Engineer: The target is a YCII-related domain-containing protein, or possibly one domain of it, with this sequence: MAVFAVTYVYAPDPARLDAFRPEHRAFLGALHDAGSVVVSGPLPAADGVGGALLIVEAPDADAAAALLDDDPFRREGLVAERVVRAWVPVIGSLGR

The binder is a nanobody, numbered sequentially rather than by an antibody scheme, and starts as: EVQLVESGGGLVQAGGSLRLSCVASGIDVRTSLMAWYRQPPGNERDWVATIYKPYTSYADSVKGRFTVSRDNAKNTLYLQMNSLEPEDTATYYCWDIRRRIWGQGTLVTVSS

In silico complex, binder last:
Amino acid sequence: MAVFAVTYVYAPDPARLDAFRPEHRAFLGALHDAGSVVVSGPLPAADGVGGALLIVEAPDADAAAALLDDDPFRREGLVAERVVRAWVPVIGSLGR
Amino acid sequence: EVQLVESGGGLVQAGGSLRLSCVASGIDVRTSLMAWYRQPPGNERDWVATIYKPYTSYADSVKGRFTVSRDNAKNTLYLQMNSLEPEDTATYYCWDIRRRIWGQGTLVTVSS
């Protein structure tokens, strides 16, 4: 198992982001309860565009992406960009 | 090489309308994350509007008066500005968010 930093850039549609956010958070909450999402949180908006950082545990990058493919935000076209990068924590802890 | 060229600025009376254009080269506006900013005289650049595919977002100060759009065939971004106020006086810039590229700007002056 490896750790991945996944970043989102959201579509600039704050009304629809707000409307689907409860379902999105329930989706990530379920992955967190299963141990797949270690931590998740919003990146503050810039240029009228919000984002997120997710720390995900998976066997490889493709598996990390697949875990997140059913996100209601992605289903609704609200994720303008998703980047998955392998990450090795060296200093500090994720509180697991 | 990415270039953004704004045009359509000028002098307009309060309550009037203008449409700004931003012609892009080196990118495809159809799939780009693009924004309009403005810089009032003596102030910093302020975010105005953002567009990505069919999605748009606006600063509170321009909602209902300004509309961002694009023409994919001309690779051009537009800002339709209606009900202009003297406070809208600024140099307007288009901005490629991902590449962090500004155009040169176009001046809009709104007289009372």

Where is the site?

Analyst: Mostly on the target's loops: A11 to D13, D47 to V49, and G77 to V79. Beside them lie V9, A80 and E81 in strands, and P14 and R16 in helices. All structures and binding effects here come from computation, not measurement. Each step tests a binder substitution against the template, the best design so far.

Engineer: The starting design cannot be placed reliably on the target, so Y52 in CDR2 has no known partners. With Y52F, is binding tightened or loosened?

Analyst: Loosened, by the look of the prediction. The variant cannot be placed either, so no contacts explain the cost of removing the hydroxyl. Y52 stays.

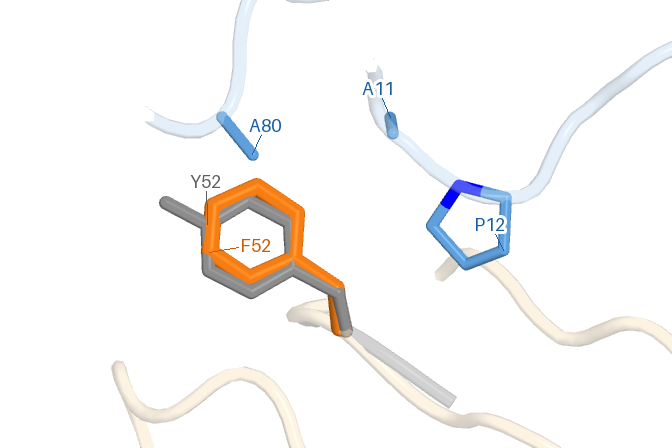
Y52F is shown near target A11, P12 and A80, with the old side chain gray, the new one orange and target residues blue. In every panel, a dashed line is a polar contact in that particular model; the text goes by what most predictions agree on, which may be fewer bonds.

Engineer: Consider S57N, also in CDR2, where the serine likewise has no defined contacts. Does it raise, lower or preserve binding?

Analyst: It raises predicted binding greatly, and a credible complex emerges. N57 rests against target P12 and P14 and hydrogen-bonds to the backbone of G48. Its amide probably reaches far enough to tie these stretches of the target together. This becomes the template.

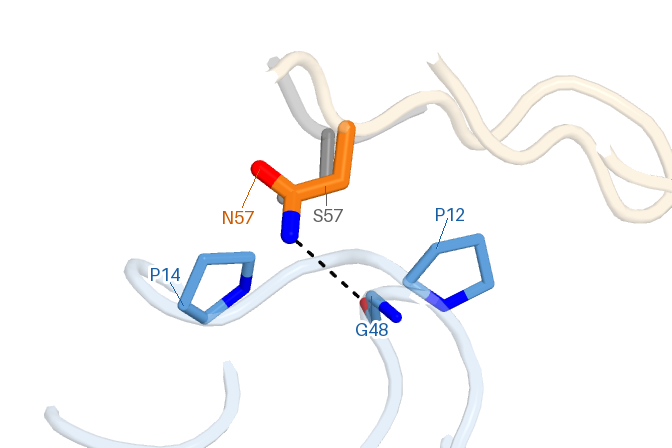
S57N is shown with target P12, P14 and G48.

Engineer: T50 in CDR2 touches target P12 and hydrogen-bonds to the backbone of D47. Rank T50N against the template: which binds more strongly?

Analyst: The template, by a wide predicted margin. The variant has no dependable placement. Asparagine can form hydrogen bonds too, but presumably not with the geometry of threonine's hydroxyl.

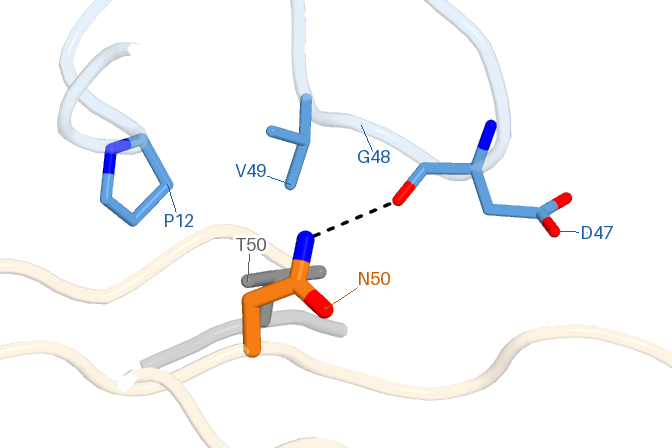
T50N is shown with target P12, D47, G48 and V49.

Engineer: Y52 now lies against target A11, P12 and A80. Does Y52W improve recognition?

Analyst: Yes, predicted recognition improves. W52 keeps the same partners, while binder Y55 gains contact with target L78 and binder T56 forms a main-chain hydrogen bond with P12. The broader indole may cover this nonpolar patch better and settle the neighboring loop. W52 joins N57 in the template.

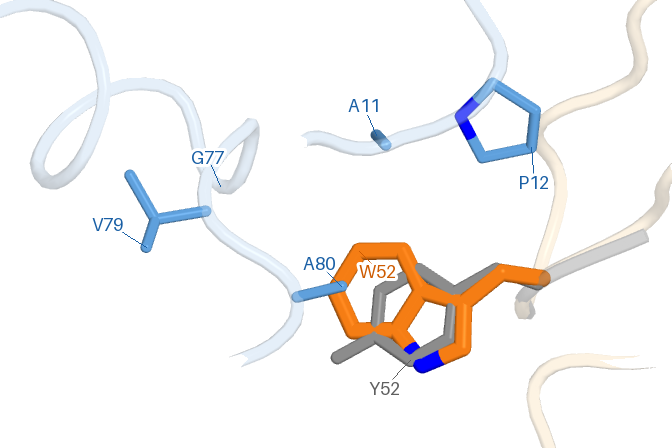
Y52W is shown with target A11, P12, G77, V79 and A80.

Engineer: L33 in CDR1 only grazes target V9, P12 and V49. Does L33I tighten or loosen binding?

Analyst: It loosens it sharply in the prediction, leaving no clear binding arrangement. Such light contacts hardly explain that. Isoleucine branches closer to the backbone, which might disturb the surrounding binder side chains. L33 stays.

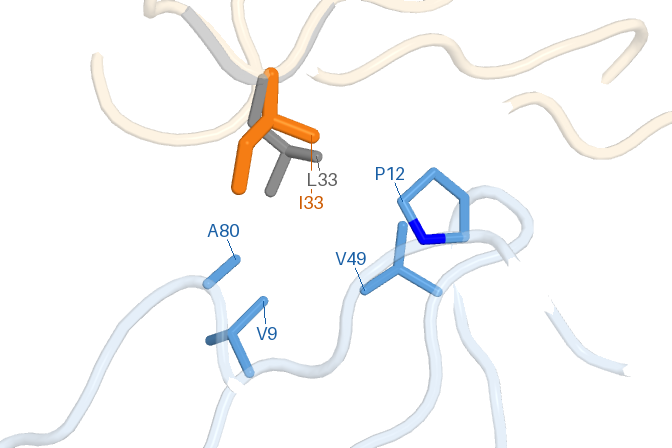
L33I is shown with target V9, P12, V49 and A80.

Engineer: Y55 in CDR2 contacts target A11, P12, D13 and L78. Does Y55W raise, lower or preserve binding?

Analyst: It lowers predicted binding. W55 keeps P12 and D13, hydrogen-bonds to D13 and reaches R16, but lets go of A11 and L78. Binder T56 also loses its main-chain bond to P12. The bigger ring seems to trade a snug nonpolar fit for less useful polar partners, so it is not kept.

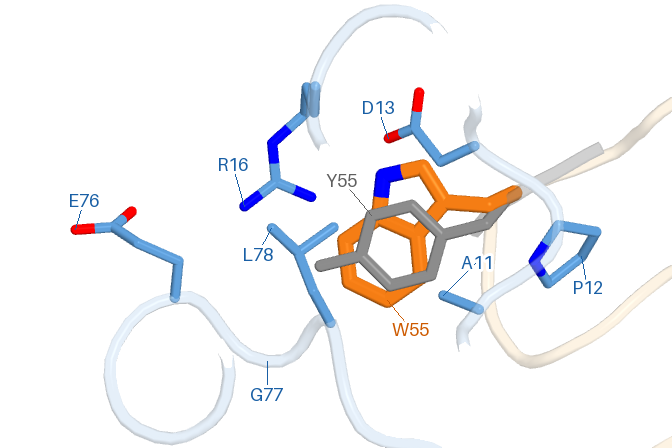
Y55W is shown with target A11, P12, D13, R16 and L78.

Engineer: R98 in CDR3 hydrogen-bonds to the backbone of target A80. Which binds more strongly, R98N or the template?

Analyst: The template is predicted to. N98 touches target E81 and hydrogen-bonds to it, but the bond to A80 is gone. Arginine's length probably matters, as may its positive charge beside that glutamate.

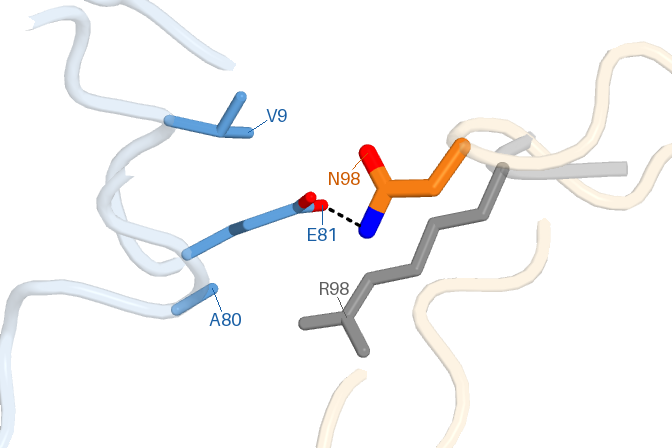
R98N is shown with target V9, A80 and E81.

Engineer: Back to L33 and its light brush with target V9, P12 and V49. Does L33V improve recognition?

Analyst: No, predicted recognition is much worse, and the binder finds no convincing position. Valine shares isoleucine's early branching, so leucine's shape may be what counts, though the contacts cannot confirm it. The template is unchanged.

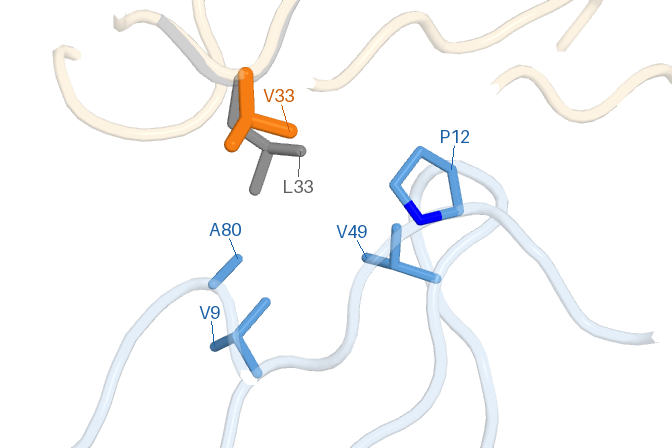
L33V is laid onto the template's pose, with target V9, P12, V49 and A80.

Engineer: Y55 still sits against target A11, P12, D13 and L78. With Y55F, is binding tightened or loosened?

Analyst: Tightened, according to the model. F55 retains those partners and adds target G77. Shedding the hydroxyl plausibly lets a ring of the same size nestle closer to that loop. The template now carries Y52W/Y55F/S57N.

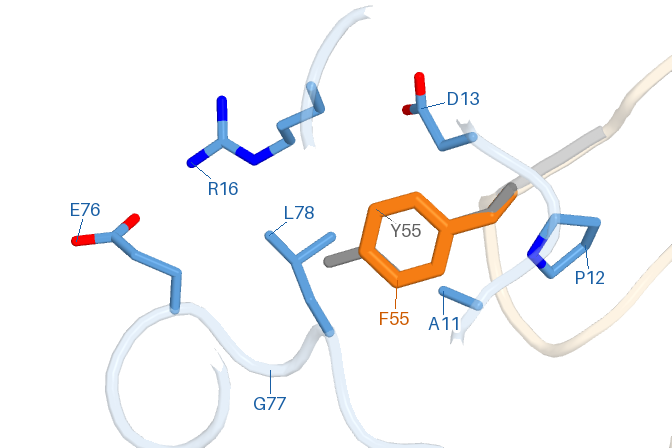
Y55F is shown with target A11, P12, D13, G77 and L78.

Engineer: N57 touches target P12 and P14 and bonds to the G48 backbone, and its own main chain now bonds to P12. What does N57L do to binding?

Analyst: It lowers predicted binding severely, with no trustworthy complex left. Leucine is about the same size, but its side chain cannot hydrogen-bond, which suggests that filling the space is not enough. N57 stays.

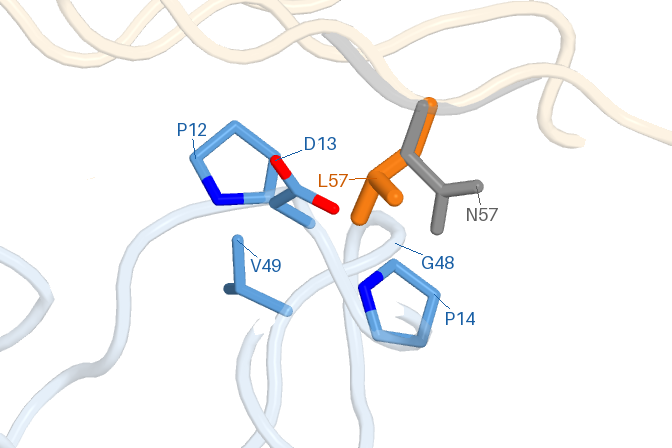
N57L is laid onto the template's pose, with target P12, D13, P14, G48 and V49.

Engineer: R30 in CDR1 makes no lasting contact with the target. How does R30S rank against the template?

Analyst: They look about equivalent in the prediction. S30 makes no lasting contact either, so length and charge probably matter little here. The template keeps R30.

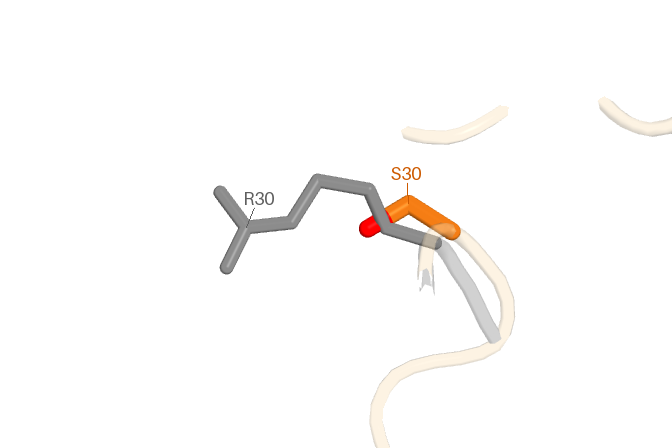
R30S is shown, with no target residue near enough to draw.

Engineer: T50 still meets target P12 and bonds to the D47 backbone. Does T50Y improve recognition?

Analyst: No, it is predicted to worsen greatly, and the binder's placement becomes uncertain. Tyrosine retains a hydroxyl, but on the end of a large ring that probably cannot fit between the target's loops. T50 stays.

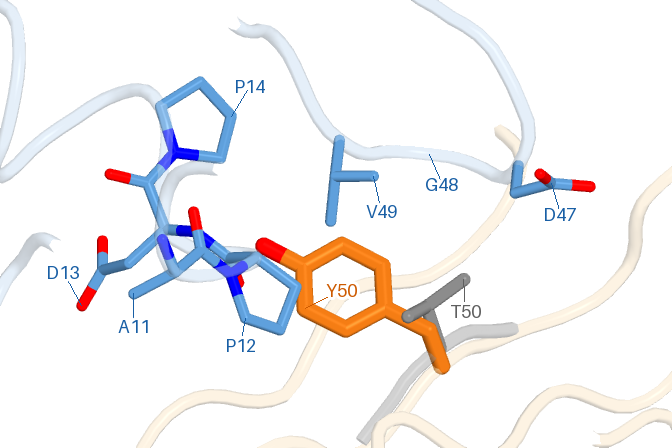
T50Y is laid onto the template's pose, with target A11 to P14 and D47 to V49.

Engineer: And T50I, replacing those same threonine contacts: tighter or looser?

Analyst: Far looser in the prediction, again without a reliable complex, so it is dropped. Isoleucine keeps the branching but adds bulk and lacks the hydroxyl. Taken with asparagine and tyrosine, this suggests a need for both small size and a precisely placed hydrogen-bonding group.

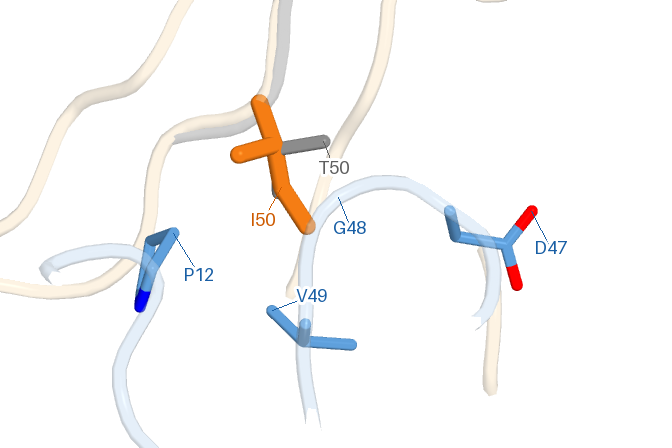
T50I is laid onto the template's pose, with target P12, D47, G48 and V49.

Engineer: Consider N57Q, which lengthens the residue linking target P12, P14 and G48. Does it raise, lower or preserve binding?

Analyst: It lowers predicted binding steeply. Q57 still touches the prolines, but the hydrogen bonds to G48 and P12 disappear. The extra methylene probably puts the amide out of register, so the template keeps N57.

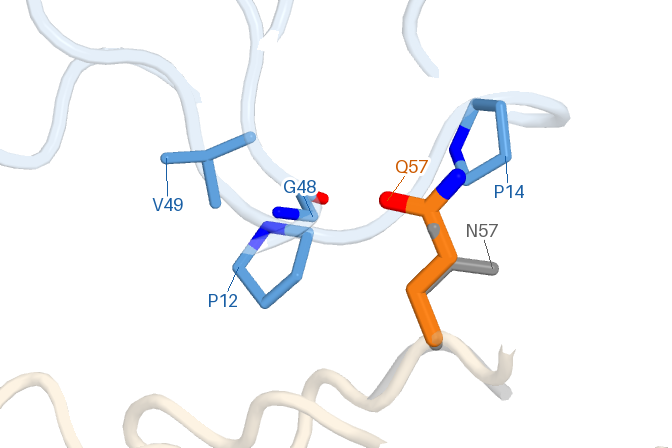
N57Q is shown with target P12, P14, G48 and V49.

Engineer: N57T puts a shorter polar side chain in place of that same link. Which binds more strongly, variant or template?

Analyst: The template is predicted to be far stronger. T57 also keeps the proline contacts without the hydrogen bonds. Like the original serine, it may fall short of the target's G48 backbone.

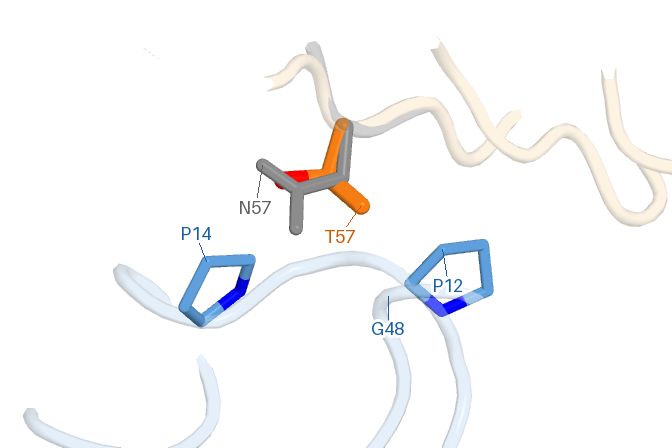
N57T is shown with target P12, P14 and G48.

Engineer: I97 in CDR3 leans against target D47. Does I97F improve recognition?

Analyst: No, predicted recognition suffers badly. F97 shifts to target V49, and binder L33, Y37 and T50 gain contact with target P12, D47 and V49, respectively. But binder W95 loses its hydrogen bond to D47, and binder T56 and N57 lose their main-chain bonds to P12. The ring seems to push the interface out of alignment. I97 stays.

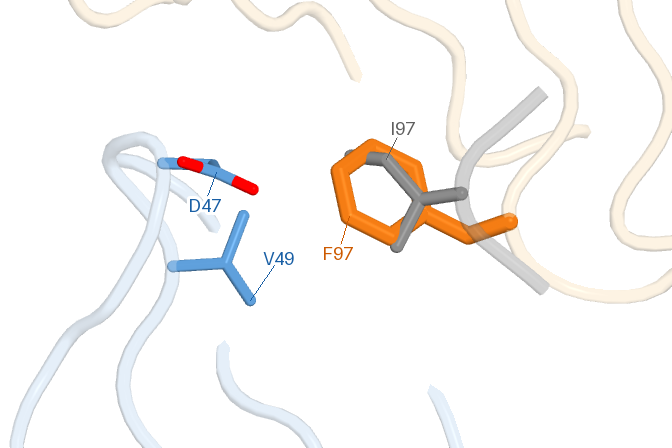
I97F is shown with target D47 and V49.

Engineer: F55 covers target A11, P12, D13, G77 and L78. With F55L, is binding tightened or loosened?

Analyst: Loosened, the model suggests. L55 keeps only P12 and D13, and binder T56 and N57 lose their main-chain bonds to P12. Leucine is nonpolar but probably too small to span both target loops. F55 stays.

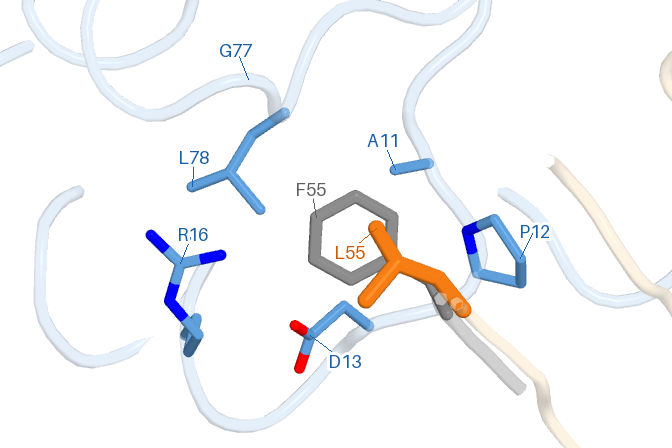
F55L is shown with target A11, P12, D13, G77 and L78.

Engineer: Consider W52L, where the tryptophan lies against target A11, P12 and A80. Does it raise, lower or preserve binding?

Analyst: It lowers predicted binding drastically, and no dependable placement remains. This patch appears to need a broad aromatic face that leucine cannot supply. W52 stays.

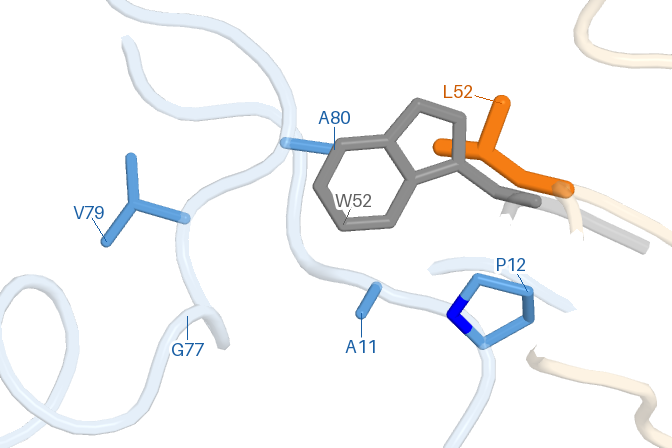
W52L is shown with target A11, P12, G77, V79 and A80.

Engineer: Which design comes out best overall?

Analyst: Y52W/Y55F/S57N, predicted to bind far better than the start, though its modelled interface is only moderately certain. Its sequence is: EVQLVESGGGLVQAGGSLRLSCVASGIDVRTSLMAWYRQPPGNERDWVATIWKPFTNYADSVKGRFTVSRDNAKNTLYLQMNSLEPEDTATYYCWDIRRRIWGQGTLVTVSS

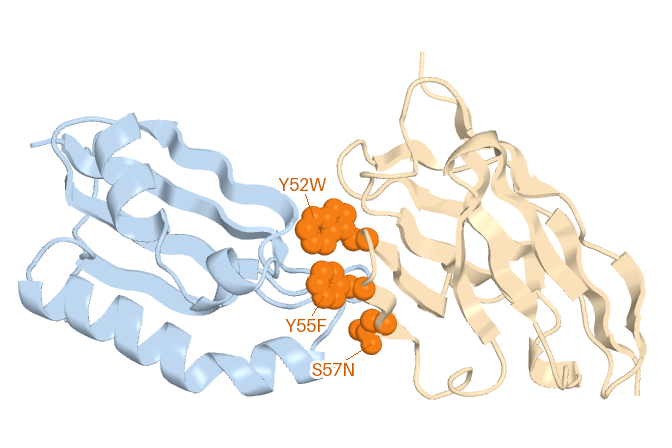
The final complex is shown with the target pale blue, the binder pale orange and the side chains that differ from the start as orange spheres.

Engineer: What does this target want from a binder?

Analyst: The predictions favor a CDR2 fitted around target P12, with main-chain hydrogen bonds from binder T56 and N57. They favor asparagine at 57, reaching the target's G48 backbone, and threonine at 50, reaching the D47 backbone. Position 52 does best with a broad tryptophan over target A11, P12 and A80, and 55 with a plain phenyl ring extending to G77 and L78.

Target D47 is a second anchor, hydrogen-bonded by binder Y37, W47 and W95, which go unvaried here, and flanked by binder I97. In the final model, binder L33 meets target V49, while binder R98 bonds to the A80 backbone and forms a salt bridge with E81. Position 30 seems to matter little.

The predictions disfavor early branching at 33, an aromatic ring at 97, a short neutral residue at 98, leucine at 52 or 55, tryptophan at 55, and even close relatives of T50 and N57. Above all, they favor keeping the hydrogen bonds to the target's backbone over trading them for new contacts.